# Fitting a nanobody to a charged, helical surface

The target was a DUF2383 domain-containing protein from Burkholderiales, and the binder was a nanobody (VHH). Every structure and every effect on binding described here came from computation; nothing was measured at the bench.

Target sequence: MLQHREIKKRFARIEREIEEAEIGCRSDATLPQQLKDCVMRWKRNSDEMKSLLDTENFARVAEYVDNMEQIGEQAETALRANVGVDDNLRRSVVHAHSELSYLKKKLH

Starting nanobody: QVQLVETGGGLVQPGGSLRLSCTASGFTDKFGFMTWYRQAPGKQRELVAVIFDLLGFDNYTDSVRGRFTISRDNTKNMVYLQMNSLKPEDTAVYYCNVNNAESWGQGTQVTVSS

The two are predicted to dock like this:
């Protein structure tokens, strides 16, 4: 069982990786729409989860993490189908998904 | 660009009630999650209440839980904060926000006299 402080710390890293991915998506209009949609959905979930954690309520965190991990799987599928995606964006997606997978395991 | 206008503040006696309103405009997307914050003199702005869009629930900081209720009316692009059983420590300027927009409204003053 992760402590609340550890959840916040790991989420802060996830949030930064998602922000980097969002910047990458805005910077390249040629990216696959599936990937851009995943990153947008990630950002919306991340913003809500941040506000939830700011209320010190952890009861629904696992639901957000589950949603975001599933979006991460979809994002990686889009990366596998599109070998020309920028290395920085690919790395941000993979790192964020890896952290989400860890949180998912520790929260269940 | 999101524009936020808070109204409904005022002077009220302890134990009284107020209903704050927030009009949000300038959206290019759907309404997302909505928050109320407050800032008392000499203190940092603190979160009061949030109504979440994706999972469809609301949450509150402990000091207002059971006394304050956040709600929204999508037909009018309005968000509300019903404040009951008001206490002197609720005295502050109240601000709304939508989707963590960078800009803030002027806020609305709530004063609970002892």
């Amino acid at each position: 069982m992760l402590q609340h402080r550890e959840i916040k710390k790991r989420f802060a890293r996830i949030e930064r990786e998602i922000e980097e991915a969002e910047i990458g998506c805005r910077s390249d209009a040629t990216l696959p729409q599936q990937l851009k949609d995943c990153v947008m959905r990630w950002k919306r979930n991340s913003d809500e989860m941040k506000s939830l954690l700011d209320t010190e309520n952890f009861a629904r965190v696992a639901e957000y993490v589950d949603n975001m991990e599933q979006i991460g799987e979809q994002a990686e599928t889009a990366l596998r189908a599109n070998v020309g995606v920028d290395d920085n964006l690919r790395r941000s997606v993979v790192h964020a998904h890896s952290e989400l997978s860890y949180l998912k395991k520790k929260l269940h | 660009q999101v524009q936020l206008v808070e109204t409904g503040g005022g002077l009220v006696q302890p134990g009284g009630s107020l209903r704050l309103s927030c009009t949000a405009s300038g959206f290019t997307d759907k309404f997302g999650f909505m928050t109320w914050y407050r800032q008392a003199p000499g203190k940092q702005r603190e979160l009061v209440a949030v109504i979440f869009d994706l999972l469809g629930f609301d949450n509150y900081t402990d000091s207002v839980r059971g006394r304050f209720t956040i709600s929204r009316d999508n037909t009018k692009n309005m968000v509300y904060l019903q404040m009951n059983s008001l206490k002197p420590e609720d005295t502050a300027v109240y601000y709304c926000n939508v989707n963590n927009a960078e800009s803030w409204g002027q806020g609305t003053q709530v004063t609970v006299s002892s």

Residues are numbered sequentially along each chain, not by an antibody scheme. The site lay mostly on target helices and posed a mixed problem. Acidic Asp47, Glu48 and Glu63 sat among basic Lys43, Arg44 and Arg60, with only a few greasier places, such as Leu52 and Tyr64, between them. A binder had to bury nonpolar side chains there without stranding charge.

The starting nanobody approached mainly with CDR2. Its Phe52, Leu54, Leu55 and Phe57 lay against the target, Asp53 and Asn59 made hydrogen bonds, and Phe33 of CDR1 and Leu47 of the framework added contacts at the side. This was the first baseline. A mutant took over as baseline, with all its replacements, only if it scored higher.

## 1. G32S + F52L

This mutant was predicted to be a far weaker binder than the baseline. Binder Gly32, in CDR1, had made no lasting contact with the target, while Phe52, in CDR2, had covered target Glu48, Ser51 and Leu52. With Ser32 and Leu52 the model no longer settled on a binding arrangement, so their contacts are unknown. Leucine is still nonpolar, so lost greasiness does not explain the drop, and the old contacts do not show which replacement mattered.

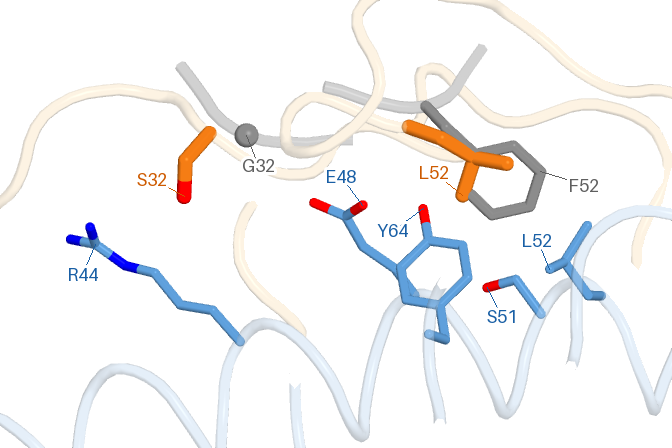
G32S and F52L near target Glu48, Ser51 and Leu52, with the old side chains in gray, the new ones in orange and the target's residues in blue. In every panel, a dashed line is a polar contact in that particular model; a bond that most other predictions lack is treated as absent in the text.

## 2. F33N + F52V

Predicted affinity fell steeply. Phe33 of CDR1 had rested on target Asp47, Glu48 and Ser51, beside the patch covered by Phe52. The replacements put a polar amide at 33 and a much smaller nonpolar group at 52, and no trustworthy placement emerged. Losing two aromatic surfaces at once probably left this side of the interface underfilled, though the pair cannot be separated.

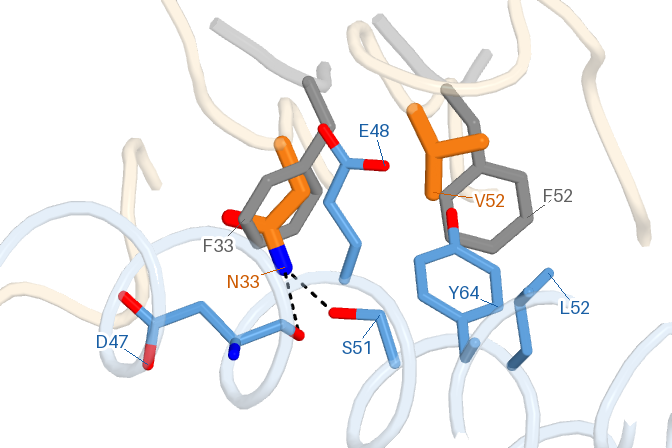
F33N and F52V beside target Asp47, Glu48, Ser51 and Leu52.

## 3. L55P + N100K

By the score, this mutant was far inferior. Leu55 in CDR2 had nestled against target Arg60, Glu63 and Tyr64, whereas Asn100 in CDR3 had made only marginal contact with Ser51. The modelled complex lost its definition. Proline is smaller than leucine and may have filled the Tyr64 side of the site less well; what Lys100 contributed cannot be told.

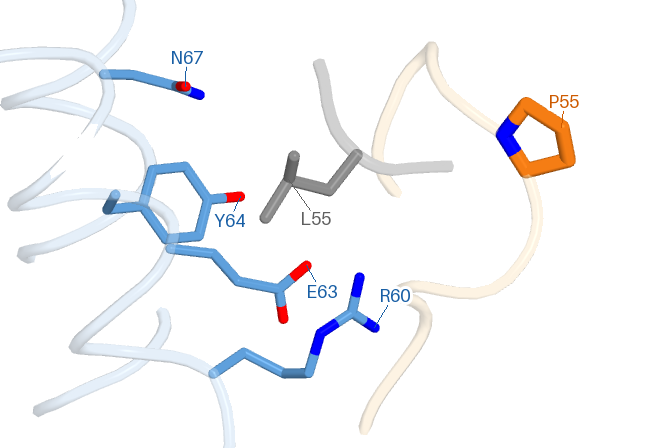
L55P laid onto the earlier design's pose, near target Arg60, Glu63 and Tyr64.

## 4. D53L + F57L

The pair was expected to hurt binding badly. Asp53 in CDR2 had hydrogen-bonded to target Glu48 through its backbone, while its acidic side chain sat uncomfortably near the same glutamate. Phe57 had covered Leu52, Arg60 and Tyr64. Removing the like charge might have been expected to help, yet the model found no dependable arrangement. The earlier contacts do not account for so large a loss.

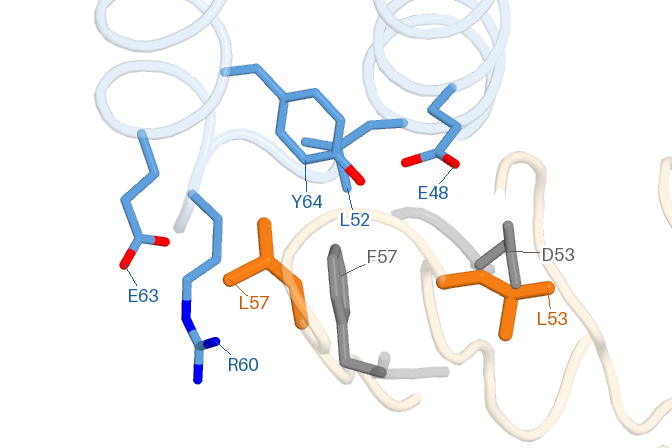
D53L and F57L near target Glu48, Leu52, Arg60 and Tyr64.

## 5. F33S + L55P

This was a much poorer predicted binder than the baseline, which stayed in place. The replacements touched both flanks of the interface: Phe33, against Asp47, Glu48 and Ser51, and Leu55, against Arg60, Glu63 and Tyr64. Neither new residue could be placed with confidence. A small polar serine offers far less nonpolar surface than phenylalanine, a likely part of the cost, but L55P was present too.

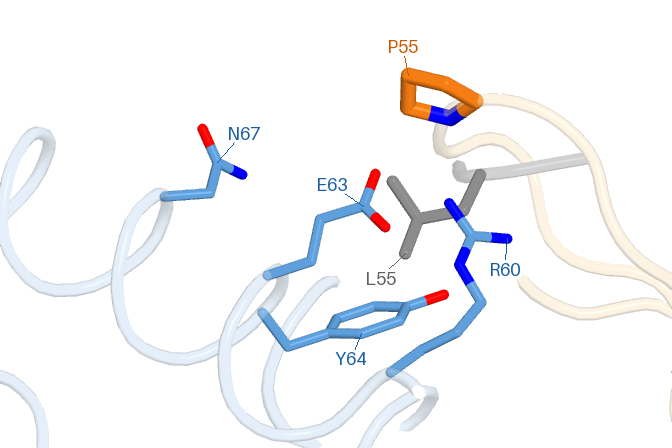
L55P, one of this mutant's two replacements, near target Arg60, Glu63 and Tyr64.

## 6. F52Y + L55N

Here too the predicted affinity dropped a long way. Tyrosine kept the aromatic ring that Phe52 had laid over target Glu48, Ser51 and Leu52, adding a hydroxyl. Asparagine, however, exchanged the greasy side chain of Leu55 for a polar one facing Arg60, Glu63 and Tyr64. The binding mode became uncertain. The loss of nonpolar character at 55 is a plausible contributor, not an isolated cause.

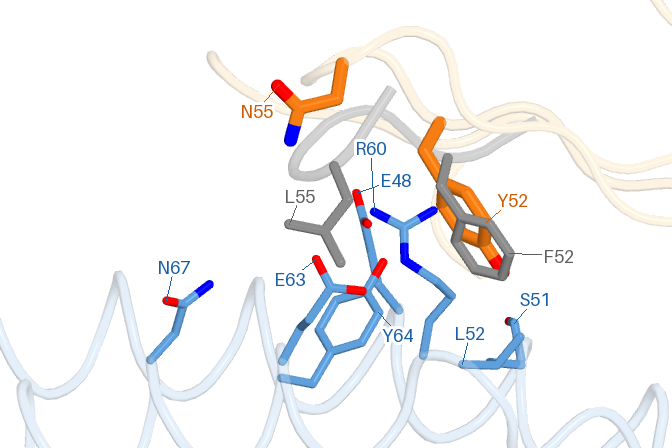
F52Y and L55N laid onto the earlier design's pose, near target Glu48, Leu52, Arg60 and Tyr64.

## 7. F52L + L54N

The score placed this mutant far below the baseline. Leu54, in CDR2, had covered target Arg44, Asn45 and Glu48 and made a backbone hydrogen bond to Glu48; Phe52 had lain over Glu48, Ser51 and Leu52. No reliable pose came back with Leu52 and Asn54. Asparagine's polar side chain was probably a poor substitute for leucine's nonpolar cover, although F52L may have shared in the loss.

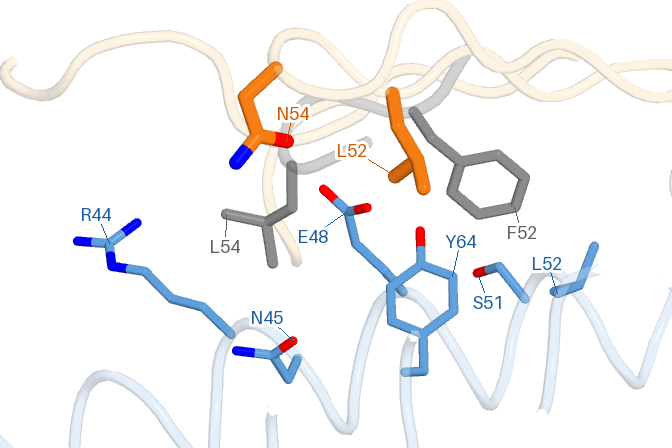
F52L and L54N laid onto the earlier design's pose, near target Arg44, Asn45, Glu48 and Leu52.

## 8. F57Q + N59T

This mutant was expected to be a much weaker binder. Phe57 had sat against target Leu52, Arg60 and Tyr64, and Asn59, also in CDR2, had hydrogen-bonded to Thr55 and Asn57. Glutamine brought polarity to the first position, and threonine removed the amide from the second. The computed complex did not hold together convincingly. Both changes could plausibly have cost something, but their shares remain unknown.

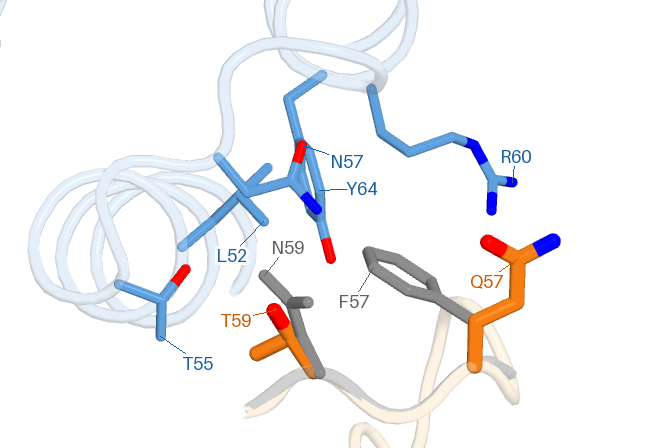
F57Q and N59T laid onto the earlier design's pose, near target Leu52, Thr55, Asn57 and Arg60.

## 9. M34L + F52L

Predicted affinity rose clearly, and both replacements were carried into a new baseline. Residue 34, in CDR1, had no lasting target contact before or after. Leu52 kept hold of target Glu48 and Leu52 but gave up Ser51. Elsewhere, binder Gly32 gained a backbone hydrogen bond to Arg44 and Asn59 moved against Leu52, while Asp53 no longer crowded Glu48 and Phe57 lost Tyr64. The less bulky Leu52 may have let its neighbors resettle. F52L had been part of two failed pairs, so its effect evidently depended on its company.

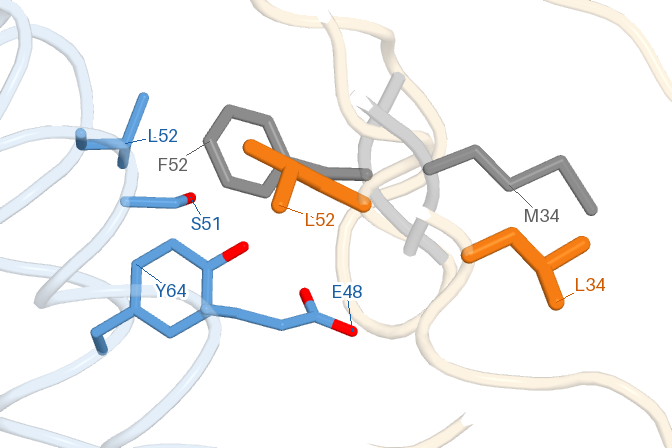
M34L and F52L, with target Glu48, Ser51, Leu52 and Tyr64.

## 10. D53L + N100R

Against the new baseline, this mutant was far inferior by the score. Asp53 now formed a salt bridge with target Arg44 besides its backbone hydrogen bond to Glu48, and Asn100 hydrogen-bonded to Asp47. Leucine could not replace the salt bridge, a likely loss. Arg100 carried a charge opposite to that of Asp47, yet the model still gave no dependable pose, so attractive charge on paper was not enough to rescue the pair.

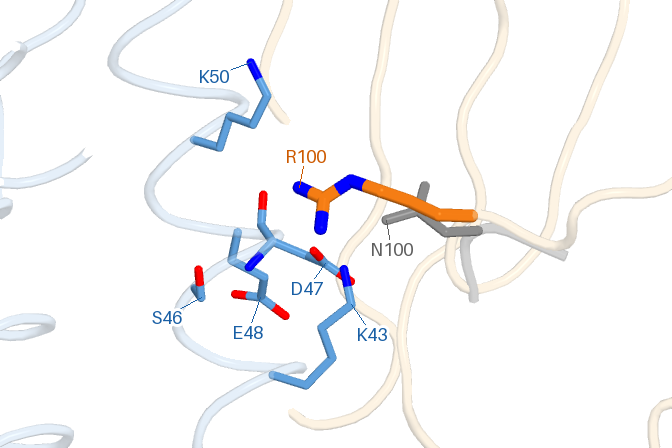
N100R laid onto the earlier design's pose, near target Asp47 and Glu48.

## 11. L55D + N59D

Predicted binding was badly weakened. Leu55 had covered target Arg60, Glu63 and Tyr64 and made a backbone hydrogen bond to Arg60; Asn59 had touched Leu52 and hydrogen-bonded to Thr55 and Asn57. Two new acids left the modelled interface unresolved. An aspartate at 55 could attract Arg60 but would also face acidic Glu63, and it gave up nonpolar surface, which probably counted against it.

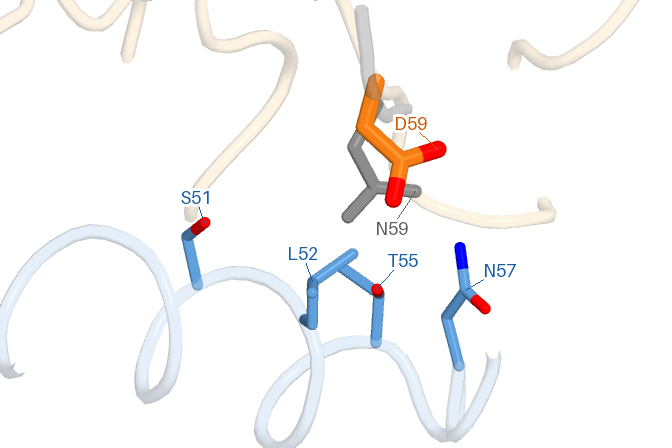
N59D laid onto the earlier design's pose, near target Leu52, Thr55 and Asn57.

## 12. G32L + L54P

The mutant proved a far poorer predicted binder, and the baseline stood. Gly32 had reached target Arg44 with a backbone hydrogen bond, while Leu54 had covered Arg44, Asn45, Glu48 and Tyr64 and bonded to Glu48 through its own backbone. Neither leucine at 32 nor proline at 54 could be placed securely. The added bulk at 32 and the smaller side chain at 54 may both have disturbed the fit around Arg44.

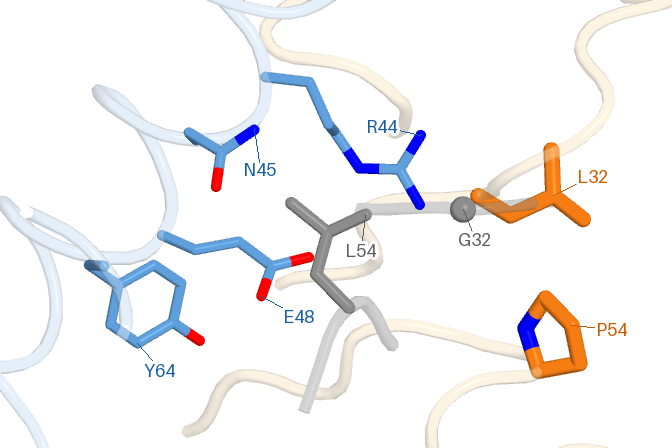
G32L and L54P laid onto the earlier design's pose, near target Arg44, Asn45, Glu48 and Tyr64.

## 13. N59G + N100T

A large fall in predicted affinity followed. Asn59 had linked the binder to target Thr55 and Asn57 by hydrogen bonds and had lain against Leu52. Asn100 had hydrogen-bonded to Asp47. Glycine has no side chain with which to replace the first set, a probable source of loss. Threonine stayed polar at 100, but with the pose unresolved there was no telling whether it still met Asp47.

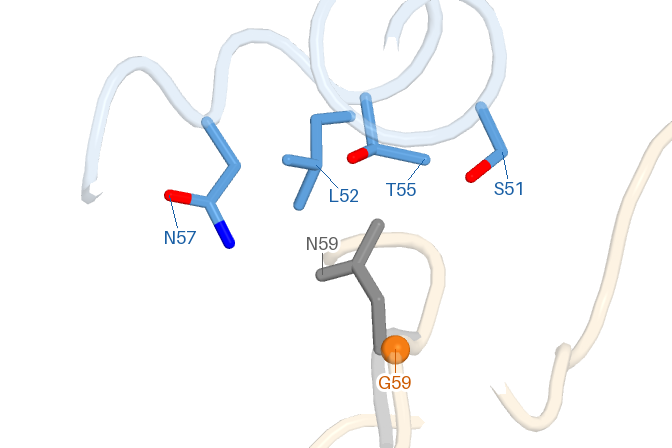
N59G laid onto the earlier design's pose, near target Leu52, Thr55 and Asn57.

## 14. L54I + F57L

This mutant was far superior by the score, and both replacements joined the baseline. Ile54 reproduced the contacts of Leu54: target Arg44, Asn45, Glu48 and Tyr64, plus the backbone hydrogen bond to Glu48. Leu57 kept Arg60 but let go of Leu52, and Gly32 lost its hydrogen bond to Arg44. The listed contacts therefore shrank while the prediction improved greatly, and they do not explain why. Both new side chains were at least nonpolar, in keeping with the surfaces they faced.

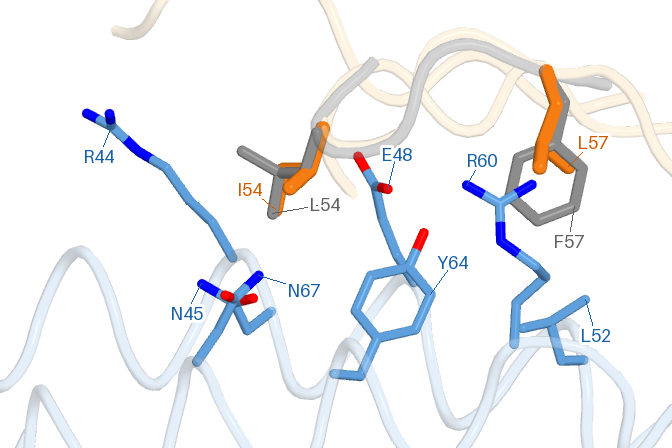
L54I and F57L near target Arg44, Glu48, Leu52, Arg60 and Tyr64.

## 15. I54D + L55A

The pair was expected to do severe harm. Ile54 had spread over target Arg44, Asn45, Glu48 and Tyr64, and its neighbor Leu55 over Arg60, Glu63 and Tyr64. Aspartate introduced a negative charge near Glu48, and alanine left little of leucine's bulk. The model lost confidence in the complex. Thinner nonpolar cover at the center of CDR2 probably contributed, whichever replacement weighed more.

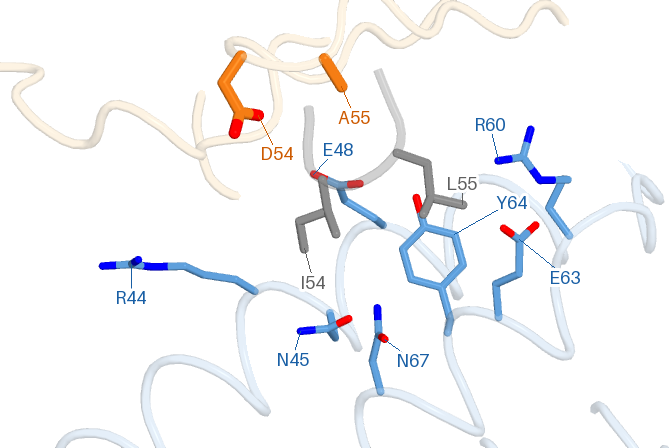
I54D and L55A laid onto the earlier design's pose, near target Arg44, Glu48, Arg60 and Tyr64.

## 16. L52F + N100G

Predicted affinity fell far below the baseline, but this time the pose remained readable. Phe52 kept target Glu48 and Leu52 and recovered Ser51. Gly100, lacking a side chain, lost the hydrogen bond and contact with Asp47 that Asn100 had made. Binder Leu47 and Val50 also came away from Ser51. The larger aromatic ring may have displaced those neighbors, so one extra contact at 52 came with losses around it.

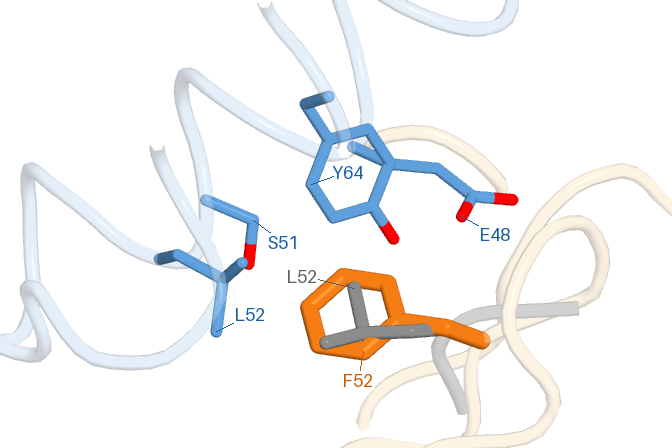
L52F near target Glu48, Ser51 and Leu52.

## 17. D53N + L55P

By the score, this was a much weaker binder. Asp53 was now holding target Glu48 by a backbone hydrogen bond, and Leu55 was covering Arg60, Glu63 and Tyr64. Asparagine is close to aspartate in size but uncharged, while proline again cut back the side chain at 55. No stable picture of the interface resulted. The smaller residue at 55 is a reasonable suspect, but D53N cannot be cleared.

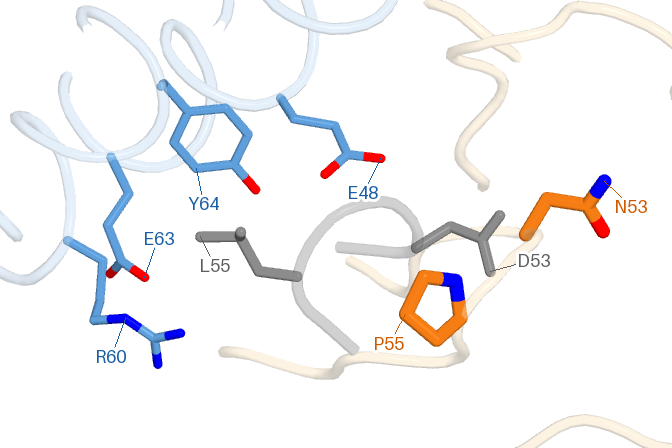
D53N and L55P laid onto the earlier design's pose, near target Glu48, Arg60, Glu63 and Tyr64.

## 18. L52I + I54V

Although both replacements were conservative, the mutant was predicted to bind far less well. Leu52 had touched target Glu48 and Leu52; Ile54 had covered Arg44, Asn45, Glu48 and Tyr64. Every new side chain was still nonpolar, yet the binding arrangement became unreliable. Polarity cannot be the reason. Side-chain shape, or the slightly smaller size of valine, might be, but the contacts do not settle it.

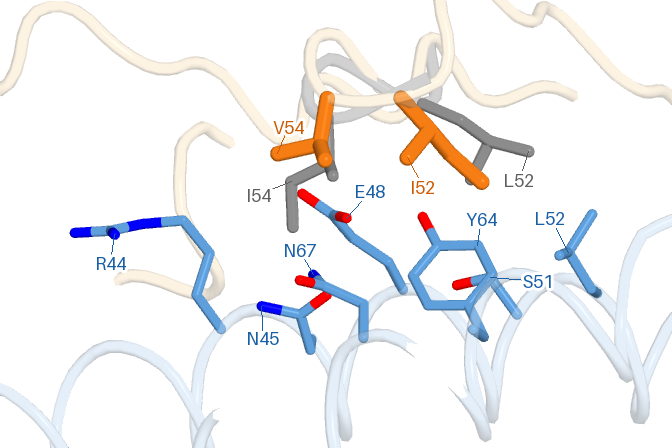
L52I and I54V near target Arg44, Glu48, Leu52 and Tyr64.

## 19. G32S + G56N

Predicted affinity improved plainly, and both replacements entered the baseline. Neither Gly32 in CDR1 nor Gly56 in CDR2 had a lasting target contact, and neither Ser32 nor Asn56 gained one. The only listed change was that Asp53 again came close to Glu48, a like-charge approach that should not help by itself. The gain therefore has no explanation in the contacts; an indirect effect on the loops is possible. G32S had earlier belonged to a failing pair.

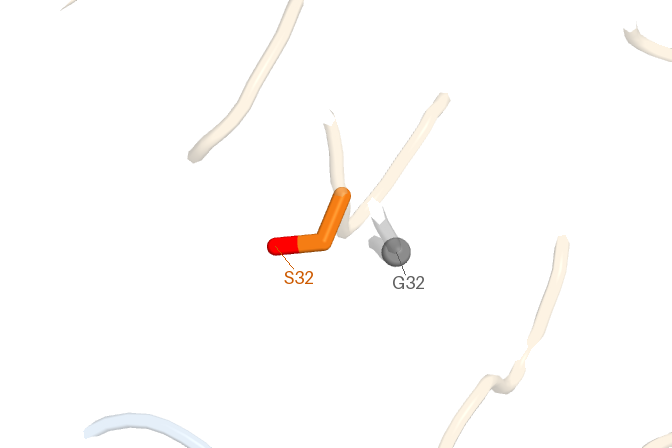
G32S in CDR1, where no target residue is close enough to be drawn.

## The best design

This last mutant was the best of the run, predicted to be far superior to the starting nanobody. It carried G32S, M34L, F52L, L54I, G56N and F57L.

Final nanobody: QVQLVETGGGLVQPGGSLRLSCTASGFTDKFSFLTWYRQAPGKQRELVAVILDILNLDNYTDSVRGRFTISRDNTKNMVYLQMNSLKPEDTAVYYCNVNNAESWGQGTQVTVSS

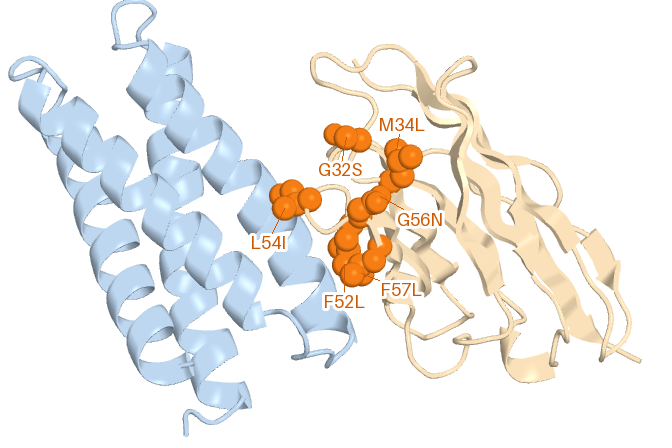
The whole final complex, with the target in pale blue, the binder in pale orange and the side chains that differ from the start as orange spheres.

## What this target wants from a binder

The predictions favored a mostly nonpolar CDR2 laid across the helices. At 54, the binder needed a branched nonpolar side chain over target Arg44, Asn45, Glu48 and Tyr64: isoleucine was in the best design, while pairs bringing asparagine, proline, aspartate or valine all fell. At 55, leucine was never bettered; proline, asparagine, aspartate and alanine each appeared only in failing pairs. Position 52 suited leucine in the improved background, and position 57 accepted leucine but not, in the one pair tried, glutamine.

Around that core, Phe33 covered Asp47, Glu48 and Ser51, and both polar substitutes came with large losses. Asn59 was best kept for its hydrogen bonds to Thr55 and Asn57, as was Asn100 for its bond to Asp47. Asp53 was also best left alone, despite its awkward closeness to Glu48.

What the predictions advised against was polar or shrunken side chains at 54 and 55, and trust in simple charge matching near Asp47. Because every mutant carried two replacements, these are leanings rather than isolated effects. Leucine at 52, leucine at 57 and serine at 32 each failed in one pairing and succeeded in another, so a replacement is best judged in its context. Some gains came from positions with no target contact at all, which a contact list alone would have missed.